Side-chain preferences of an antibody against D-alanine–poly(phosphoribitol) ligase subunit 2

The antibody covers a surface of short helices and loops on bacterial D-alanine–poly(phosphoribitol) ligase subunit 2, where exposed hydrophobic side chains lie among acidic ones. The binder is an Fv, comprising a heavy and a light variable domain. All structures and binding outcomes described here are computed, and none is measured.

Target sequence: MIPEEIIRNHIAKNILFNDKGYPYSDEASFVEEGIIDSMNVMEMILFVEENFGIEVADEEIIPDNFNSVRKMADYIRRKAPVTVG

Starting design: VH: QVQLPESGPRLVKPSETLSLTCSVSGESITTKLRLWTWIRQHPGKGLEWIGNISRTGRTFYSPSLKTRLTISIDTSKNQFYLRLNSATAADTAVYYCARGHDPFSGSLNGIHGIDVWGQGTTVTVSS VL: DIVMTQSPLSLPVTPGEPASISCRSSQSLLDKYGDNYLDWYLQKPGQSPQLLIYLASNRASGVPDRFSGSGSGTYFTLKISRVEAEDVGVYYCMQGFELPATFGQGTKVEIK

Predicted starting complex, target first:
């Protein structure tokens, strides 16, 4: 399963509670669309660390890395040594 | 539920060190994006940010207190600490420990969302 | 240091009526991503402060929807659409755009 699909499924299930899946484009801003806010983004970071086996440095927790499905997936691909699918 | 009780001596003599402990329960003090914060309130006055410490030990201090102030963290005890040297009567206040958050902006020098506060402890500096 | 100025400093209210508190900063609190680093806190009598609004307009968890925040840059407003008796206390704005974080003087809200 590609990172985008894993992230979309997590958000749809645990944040949006939407049984029809993730309804936004992968490029949609989490903050602008109200999907997550800057105070609760930490839950997404923990999800990423646990599911992809990577460590997120404090200085990497920025909108350029985490403010959309696409940005998170690209960050994961840059960091992951291919230990997760 | 996350709780942040403060503890330490409530009476401090002038010139001695004001020393407080904040015990964090309900989450790990190493949770990312947290800034473990000290705030005080002088009698009848408003709130004053004193300083904060990150999970990795990075500190920021109020300029007015910086020369006397040390904030430290012990991750094995899930605690962080306030030390204010050379106490004077002007340091008499209610002291709060609190949980704040790093900016989600690419800057690590700010703070926001101070969402968990201790109950506060009154420290009196008097001969 | 960024100076935060609240108005009014005292606000007597009648339950059921709206209330509004303003906060001005000596510098812009708006970052390059569009977030304003302005929070609102309430300190009820005899209690620790509690977060009401973070980043200018976001309600903290458990805060009733009668509280709303707005504003950008250097001018911000907290509104209570219908004041309740439990809303009495001192309201503080705080900037966290740059350290040292600084609070306004406080606005005391009390029932007339």

Numbering is sequential along each chain rather than by an antibody scheme. Binder residues carry the prefix H: or L:, and unprefixed residues belong to the target. At the outset, H:F104 in CDR-H3 rests on S38, V41, I61, I62, P63 and F66, while H:K32 and H:R55 form salt bridges with E49 and D58. Each candidate is made from, and compared with, the best design so far, called the incumbent.

1. The candidate carrying H:L33V, H:L108M and L:L55V will presumably bind on par with the incumbent. In CDR-H1, the shorter H:V33 exchanges I61 for M42, while the other two positions remain peripheral. Elsewhere, gains such as a salt bridge from H:R34 to E43 appear to offset losses such as the packing of H:D115 on M39. The starting design stays.

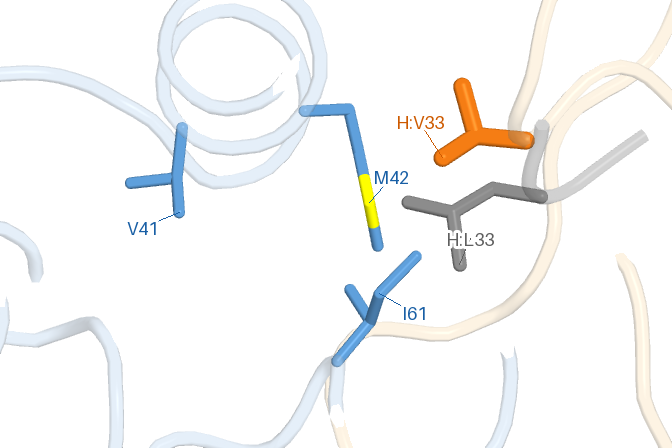
H:L33V is shown with V41, M42 and I61, with the old side chain gray, the new one orange and target residues blue, as in all close-ups. Only one of the repeated predictions is pictured each time, with dashes for its possible hydrogen bonds; the discussion ignores those that don't recur across predictions.

2. Per the model, combining H:L33W, H:F104S and H:G113W probably lowers affinity sharply. No reliable pose emerges, so new contacts cannot be read. Serine plausibly leaves the hydrophobic patch beneath H:F104 uncovered, although either tryptophan could also crowd the interface, near I61 or M39. The mutations are discarded.

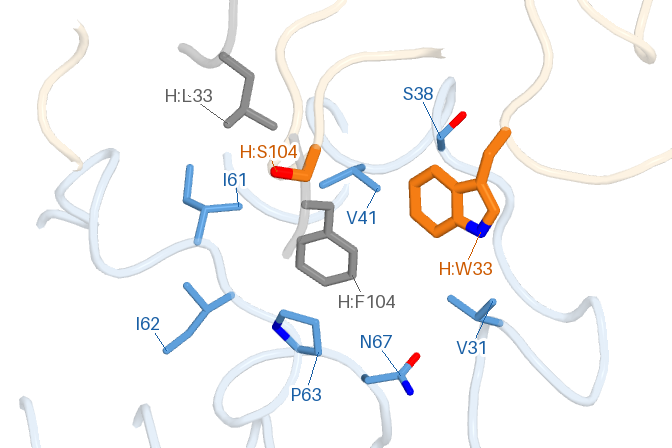
H:F104S and H:L33W are shown with nearby target residues, including V41, I61, I62 and P63.

3. For H:T56S, H:G100L and H:G106E, the computed result is much weaker binding. The complex is again uncertain. H:T56 had only grazed D58, and H:G106 had grazed I62 and P63. Replacing two CDR-H3 glycines may distort the loop, and glutamate may be repelled by the acidic stretch around E59. The incumbent stands.

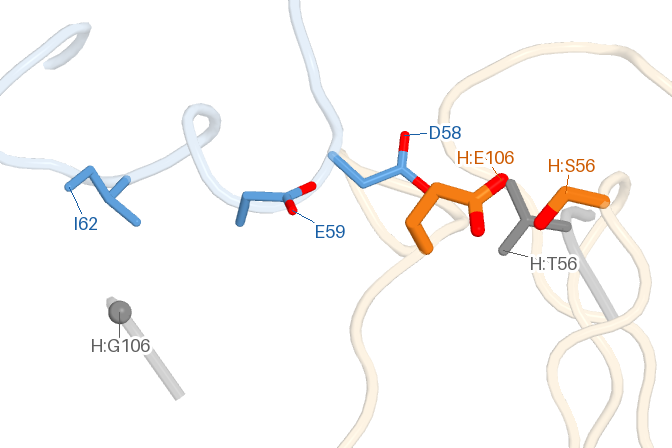
H:G106E and H:T56S are laid onto the earlier design's pose, beside D58, E59 and I62.

4. The candidate with H:S105N, H:G106N and H:H112N is expected to bind more strongly than the incumbent. Within CDR-H3, H:N106 now packs against I62, and H:N112 trades the histidine's contact with M39 for a hydrogen bond to S38. H:N105, like the serine, only brushes P63. H:F104 additionally reaches I36 and L:Y33 reaches V31, though H:K32 leaves I61. Small neutral amides seem to suit the rim of the hydrophobic patch, but their contributions cannot be separated. All three are carried forward.

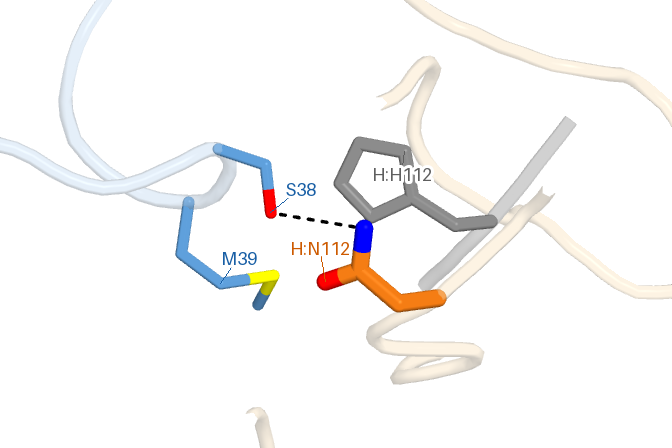
H:H112N is shown with S38 and M39.

5. According to the model, H:R34I, L:D35S and L:L55Q together probably raise affinity. In CDR-L2, a leucine lying against D37 becomes a glutamine that hydrogen-bonds to both the side chain and backbone of S38. H:F104 gains its own backbone hydrogen bond to S38, and L:L51 meets M39. L:S35 loosens its hold on V31 but removes a negative charge, while position H:34 has no lasting contact before or after. Better polar pairing around S38 may explain the joint gain, and this candidate becomes the incumbent.

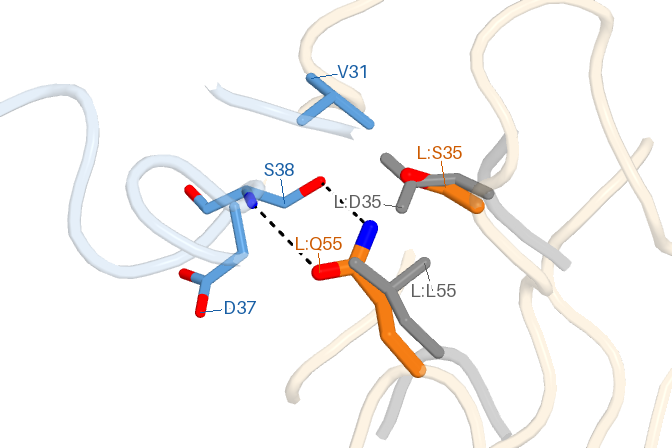
L:L55Q and L:D35S are shown with V31, D37 and S38.

6. The calculation for H:L33S, H:R55H and H:N106I gives far weaker binding. The model cannot place this candidate with confidence. Serine offers little to I61, histidine is a short and mostly neutral substitute for the arginine paired with D58, and isoleucine alters the residue lying on I62. Any of these could matter, and none is kept.

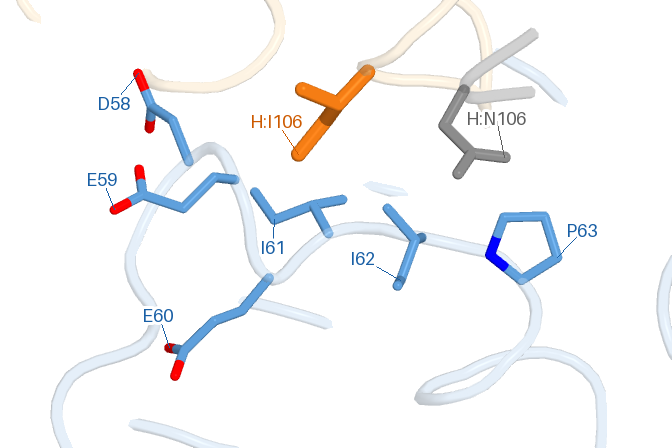
H:N106I is shown with the target stretch from D58 to P63.

7. The H:N105I candidate will presumably bind much more weakly than the incumbent. Isoleucine packs on V31 and P63, where asparagine merely skimmed P63. However, H:N106 loses I62, the backbone of H:F104 loses its hydrogen bond to S38, and L:Q55 loses its bond to the S38 backbone. The branched side chain probably shifts the loop, buying local contact at its neighbours' expense. Asparagine is retained.

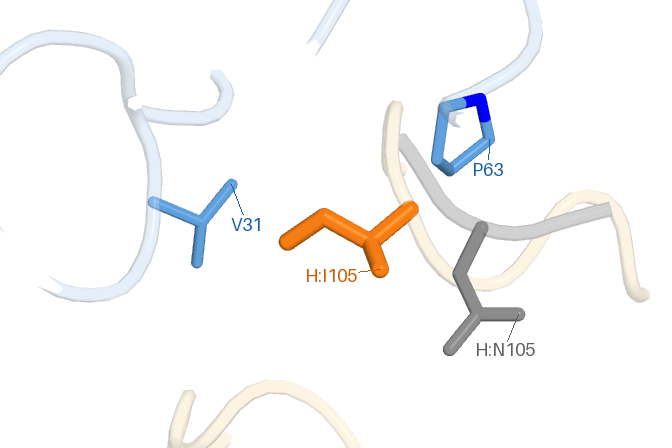
H:N105I is shown with V31 and P63.

8. Per the model, H:G113P, L:Y33S and L:N58H probably reduce affinity greatly. No dependable pose is found. Serine cannot replace the CDR-L1 ring that lay on P63, and proline may strain CDR-H3 near M39. L:N58 had only marginal contact with D37. The incumbent is unchanged.

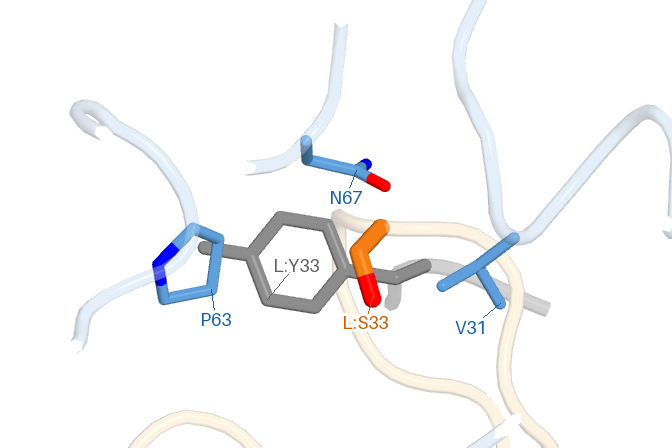
L:Y33S is shown with V31, P63 and N67.

9. For H:D102T, the computed outcome is tighter binding. Both aspartate and threonine only graze S38 from CDR-H3, and the sole new contact is between H:L33 and M42, so the contacts explain little. Removing a negative charge near an acidic target may help, as may a subtle change in loop shape. The mutation is adopted.

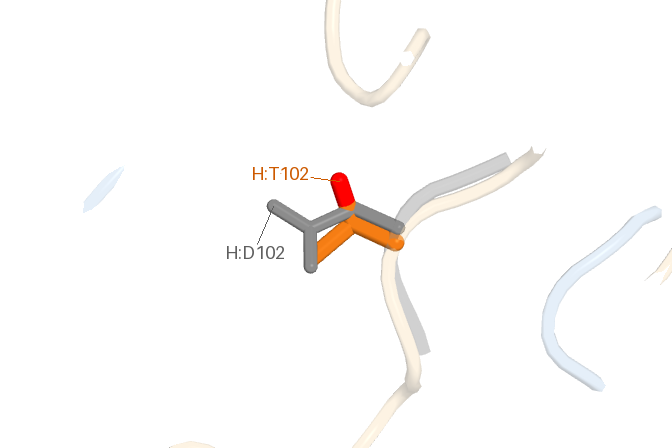
H:D102T is shown with no target residue close enough to be drawn.

10. The candidate bearing H:K32S, H:H101G and H:N106P is predicted to bind far less well than the incumbent. H:S32 keeps M42 and hydrogen-bonds to D58, but gives up the lysine's salt bridge with E49 and its bond to the V56 backbone. H:G101 abandons M39. Although H:P106 adds P63 to I62, H:F104 and L:Q55 each lose a hydrogen bond to S38. These losses apparently outweigh the additions, and the candidate is set aside.

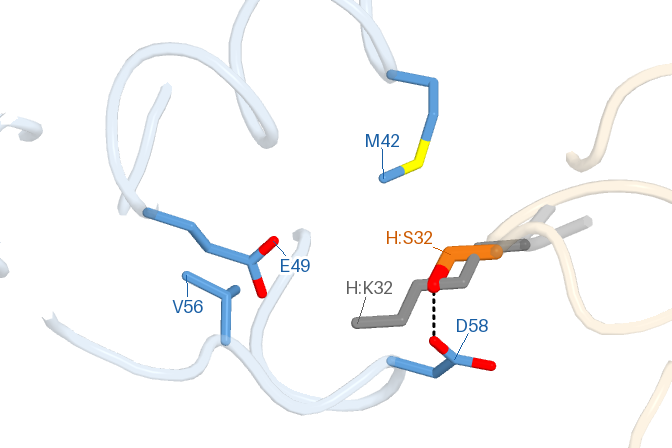
H:K32S is shown with M42, E49, V56 and D58.

11. In the model, H:F104L, L:G34S and L:S35Q probably lower affinity substantially. Leucine retains I36, V41 and I61 but no longer reaches V31, I62, P63 or F66, suggesting that it is too small for the patch. Its backbone bond to S38 disappears, as do both bonds from L:Q55. In CDR-L1, L:Q35 packs on V31 while L:S34 is out of contact. None is carried forward.

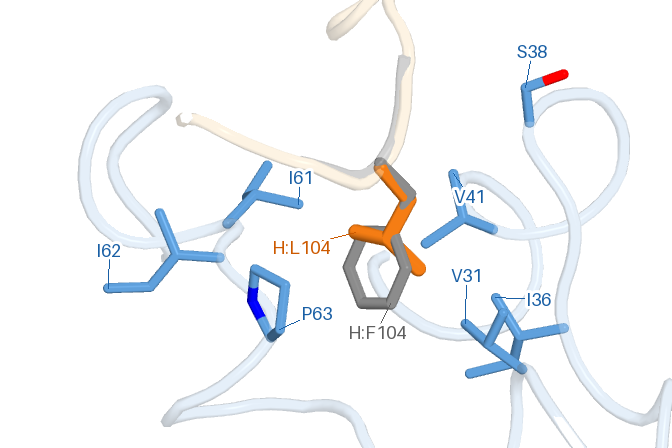
H:F104L is shown with V31, I36, S38, V41, I61, I62 and P63.

12. The computed effect of H:H101D, H:P103Y and H:D115W is much weaker binding. The pose is unresolved. H:H101 and H:D115 both lay against M39, which may accommodate neither a new charge nor a bulky indole, and losing the proline near S38 could loosen the loop that presents H:F104. The incumbent remains.

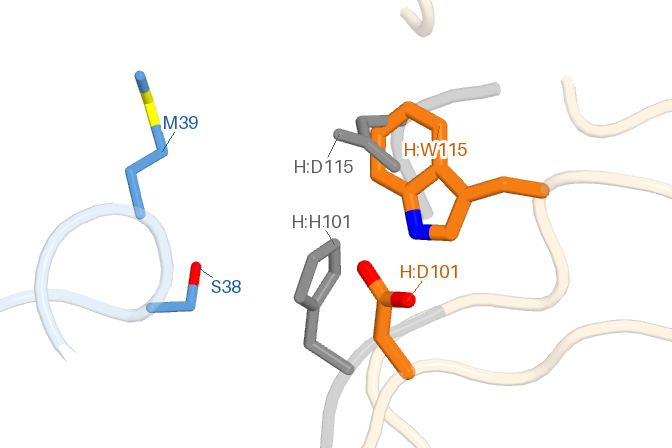
H:H101D and H:D115W are shown with S38 and M39.

13. The candidate with L:Y54P, L:Q55F and L:N58S will presumably bind about as well as the incumbent. At framework position L:54, proline keeps M39 but loses the tyrosine's packing and hydrogen bond with D37. L:F55 replaces the glutamine's hydrogen bonds with packing on D37 and S38, and L:S58 falls out of reach. H:F104 also gains packing on S38. Broad contact seems able to compensate for polar bonds here, but without a gain the incumbent stays.

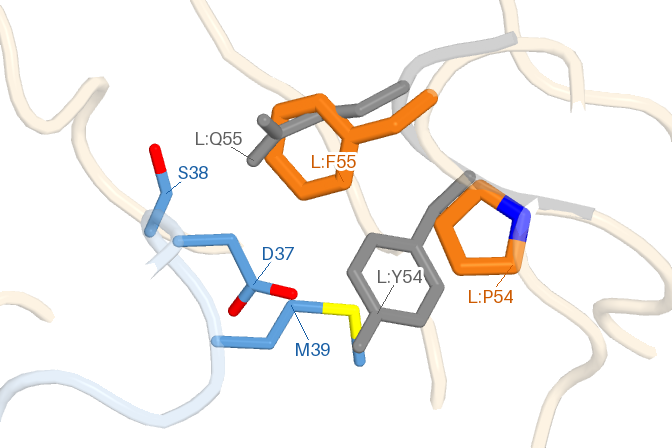
L:Q55F and L:Y54P are shown with D37, S38 and M39.

14. Per the model, H:F104Y, L:Y33F and L:Y54T probably cut affinity severely. No trustworthy complex results. The added hydroxyl at H:104 may be poorly tolerated among hydrophobic residues, but L:33 simultaneously loses its hydroxyl near V31 and P63, and L:54 loses the ring beside D37 and M39. The cause remains open, and the mutations are dropped.

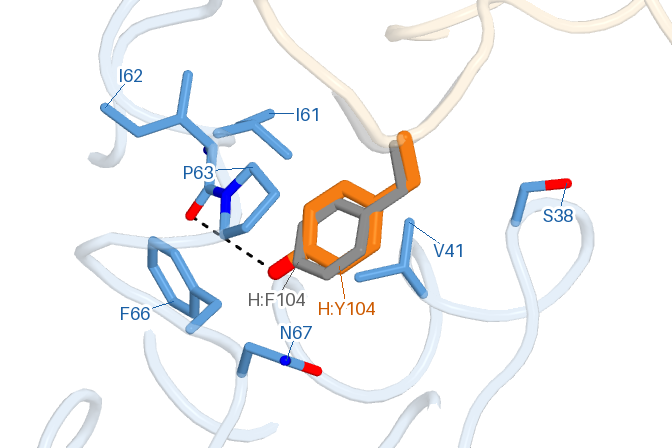
H:F104Y is shown with surrounding target residues, including V41, I61, P63 and F66.

15. For H:G100A, H:N106L and L:Q55L, the calculation indicates far weaker binding. H:A100 stays clear of the target, as glycine did, and H:L106 holds I62 while bringing a nonpolar group against E59. Restoring leucine at L:55 exchanges the hydrogen bonds to S38 for contact with D37. H:F104 now packs on S38 but loses its backbone bond there, a loss that candidate 13 avoids and that may explain the difference. The incumbent is kept.

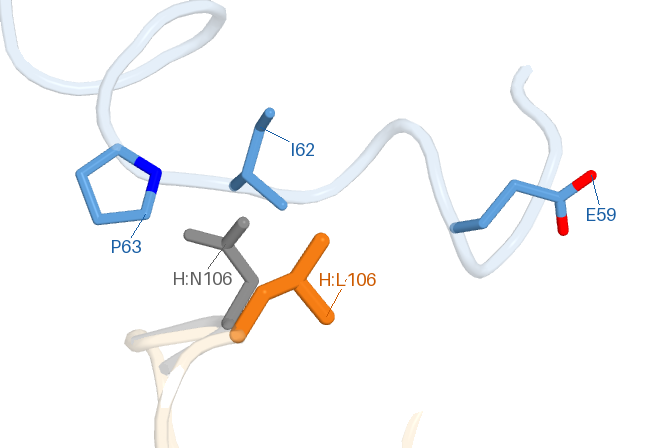
H:N106L is shown with E59, I62 and P63.

16. The candidate combining H:F104L, H:D115G and L:S35Q is expected to bind much more weakly than the incumbent. Leucine covers only V41, I61 and P63, H:G115 leaves M39, and H:K32 slips from D58. H:L104 and L:Q55 form no hydrogen bonds to S38. A new bond from H:H101 to the S38 backbone and the packing of L:Q35 on V31 seem insufficient compensation. The result echoes candidate 11, though both shared mutations remain suspects, and the incumbent stands.

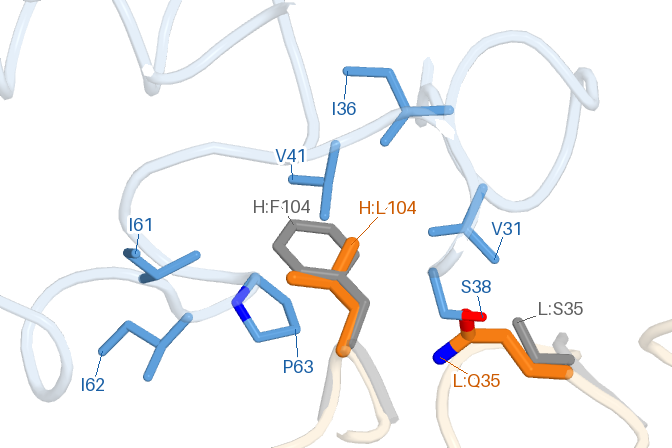
H:F104L and L:S35Q are shown with target residues including V31, V41, I61 and P63.

The best design overall is candidate 9, which carries H:R34I, H:D102T, H:S105N, H:G106N, H:H112N, L:D35S and L:L55Q. Its interface is modelled with confidence, and it is predicted to bind far better than the starting design.

Final design: VH: QVQLPESGPRLVKPSETLSLTCSVSGESITTKLILWTWIRQHPGKGLEWIGNISRTGRTFYSPSLKTRLTISIDTSKNQFYLRLNSATAADTAVYYCARGHTPFNNSLNGINGIDVWGQGTTVTVSS VL: DIVMTQSPLSLPVTPGEPASISCRSSQSLLDKYGSNYLDWYLQKPGQSPQLLIYQASNRASGVPDRFSGSGSGTYFTLKISRVEAEDVGVYYCMQGFELPATFGQGTKVEIK

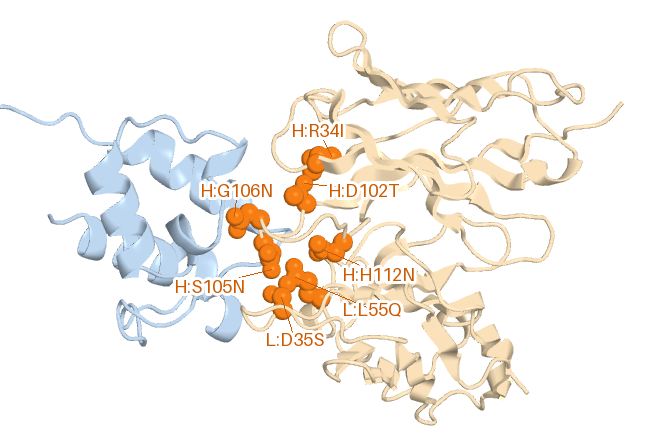
The whole final complex is shown with the target pale blue, the binder pale orange and the side chains that differ from the start as orange spheres.

The predictions favor an interface centred on phenylalanine at H:104, spanning V31, I36, V41, I61, I62, P63 and F66, with its backbone hydrogen-bonded to S38. Around it they favor small neutral polar residues: threonine at H:102 and asparagine at H:105, H:106 and H:112. Long basic side chains at H:32 and H:55 serve E49 and D58, an aromatic ring at L:33 covers V31 and P63, and H:H101, H:D115 and L:L51 enclose M39. There is more latitude at H:33, where valine can stand in for leucine, and at L:54 and L:55, where the hydrogen-bonding tyrosine and glutamine can give way to a proline and phenylalanine pair.

The predictions argue against replacing H:F104, shortening the basic residues, adding negative charge to CDR-H3, or placing bulky hydrophobic residues at H:105 and H:106. Only H:D102T and H:N105I are tested alone, so the other preferences are inferred from combinations. Extra packing appears to be a poor exchange whenever it costs the hydrogen bond between the H:104 backbone and S38.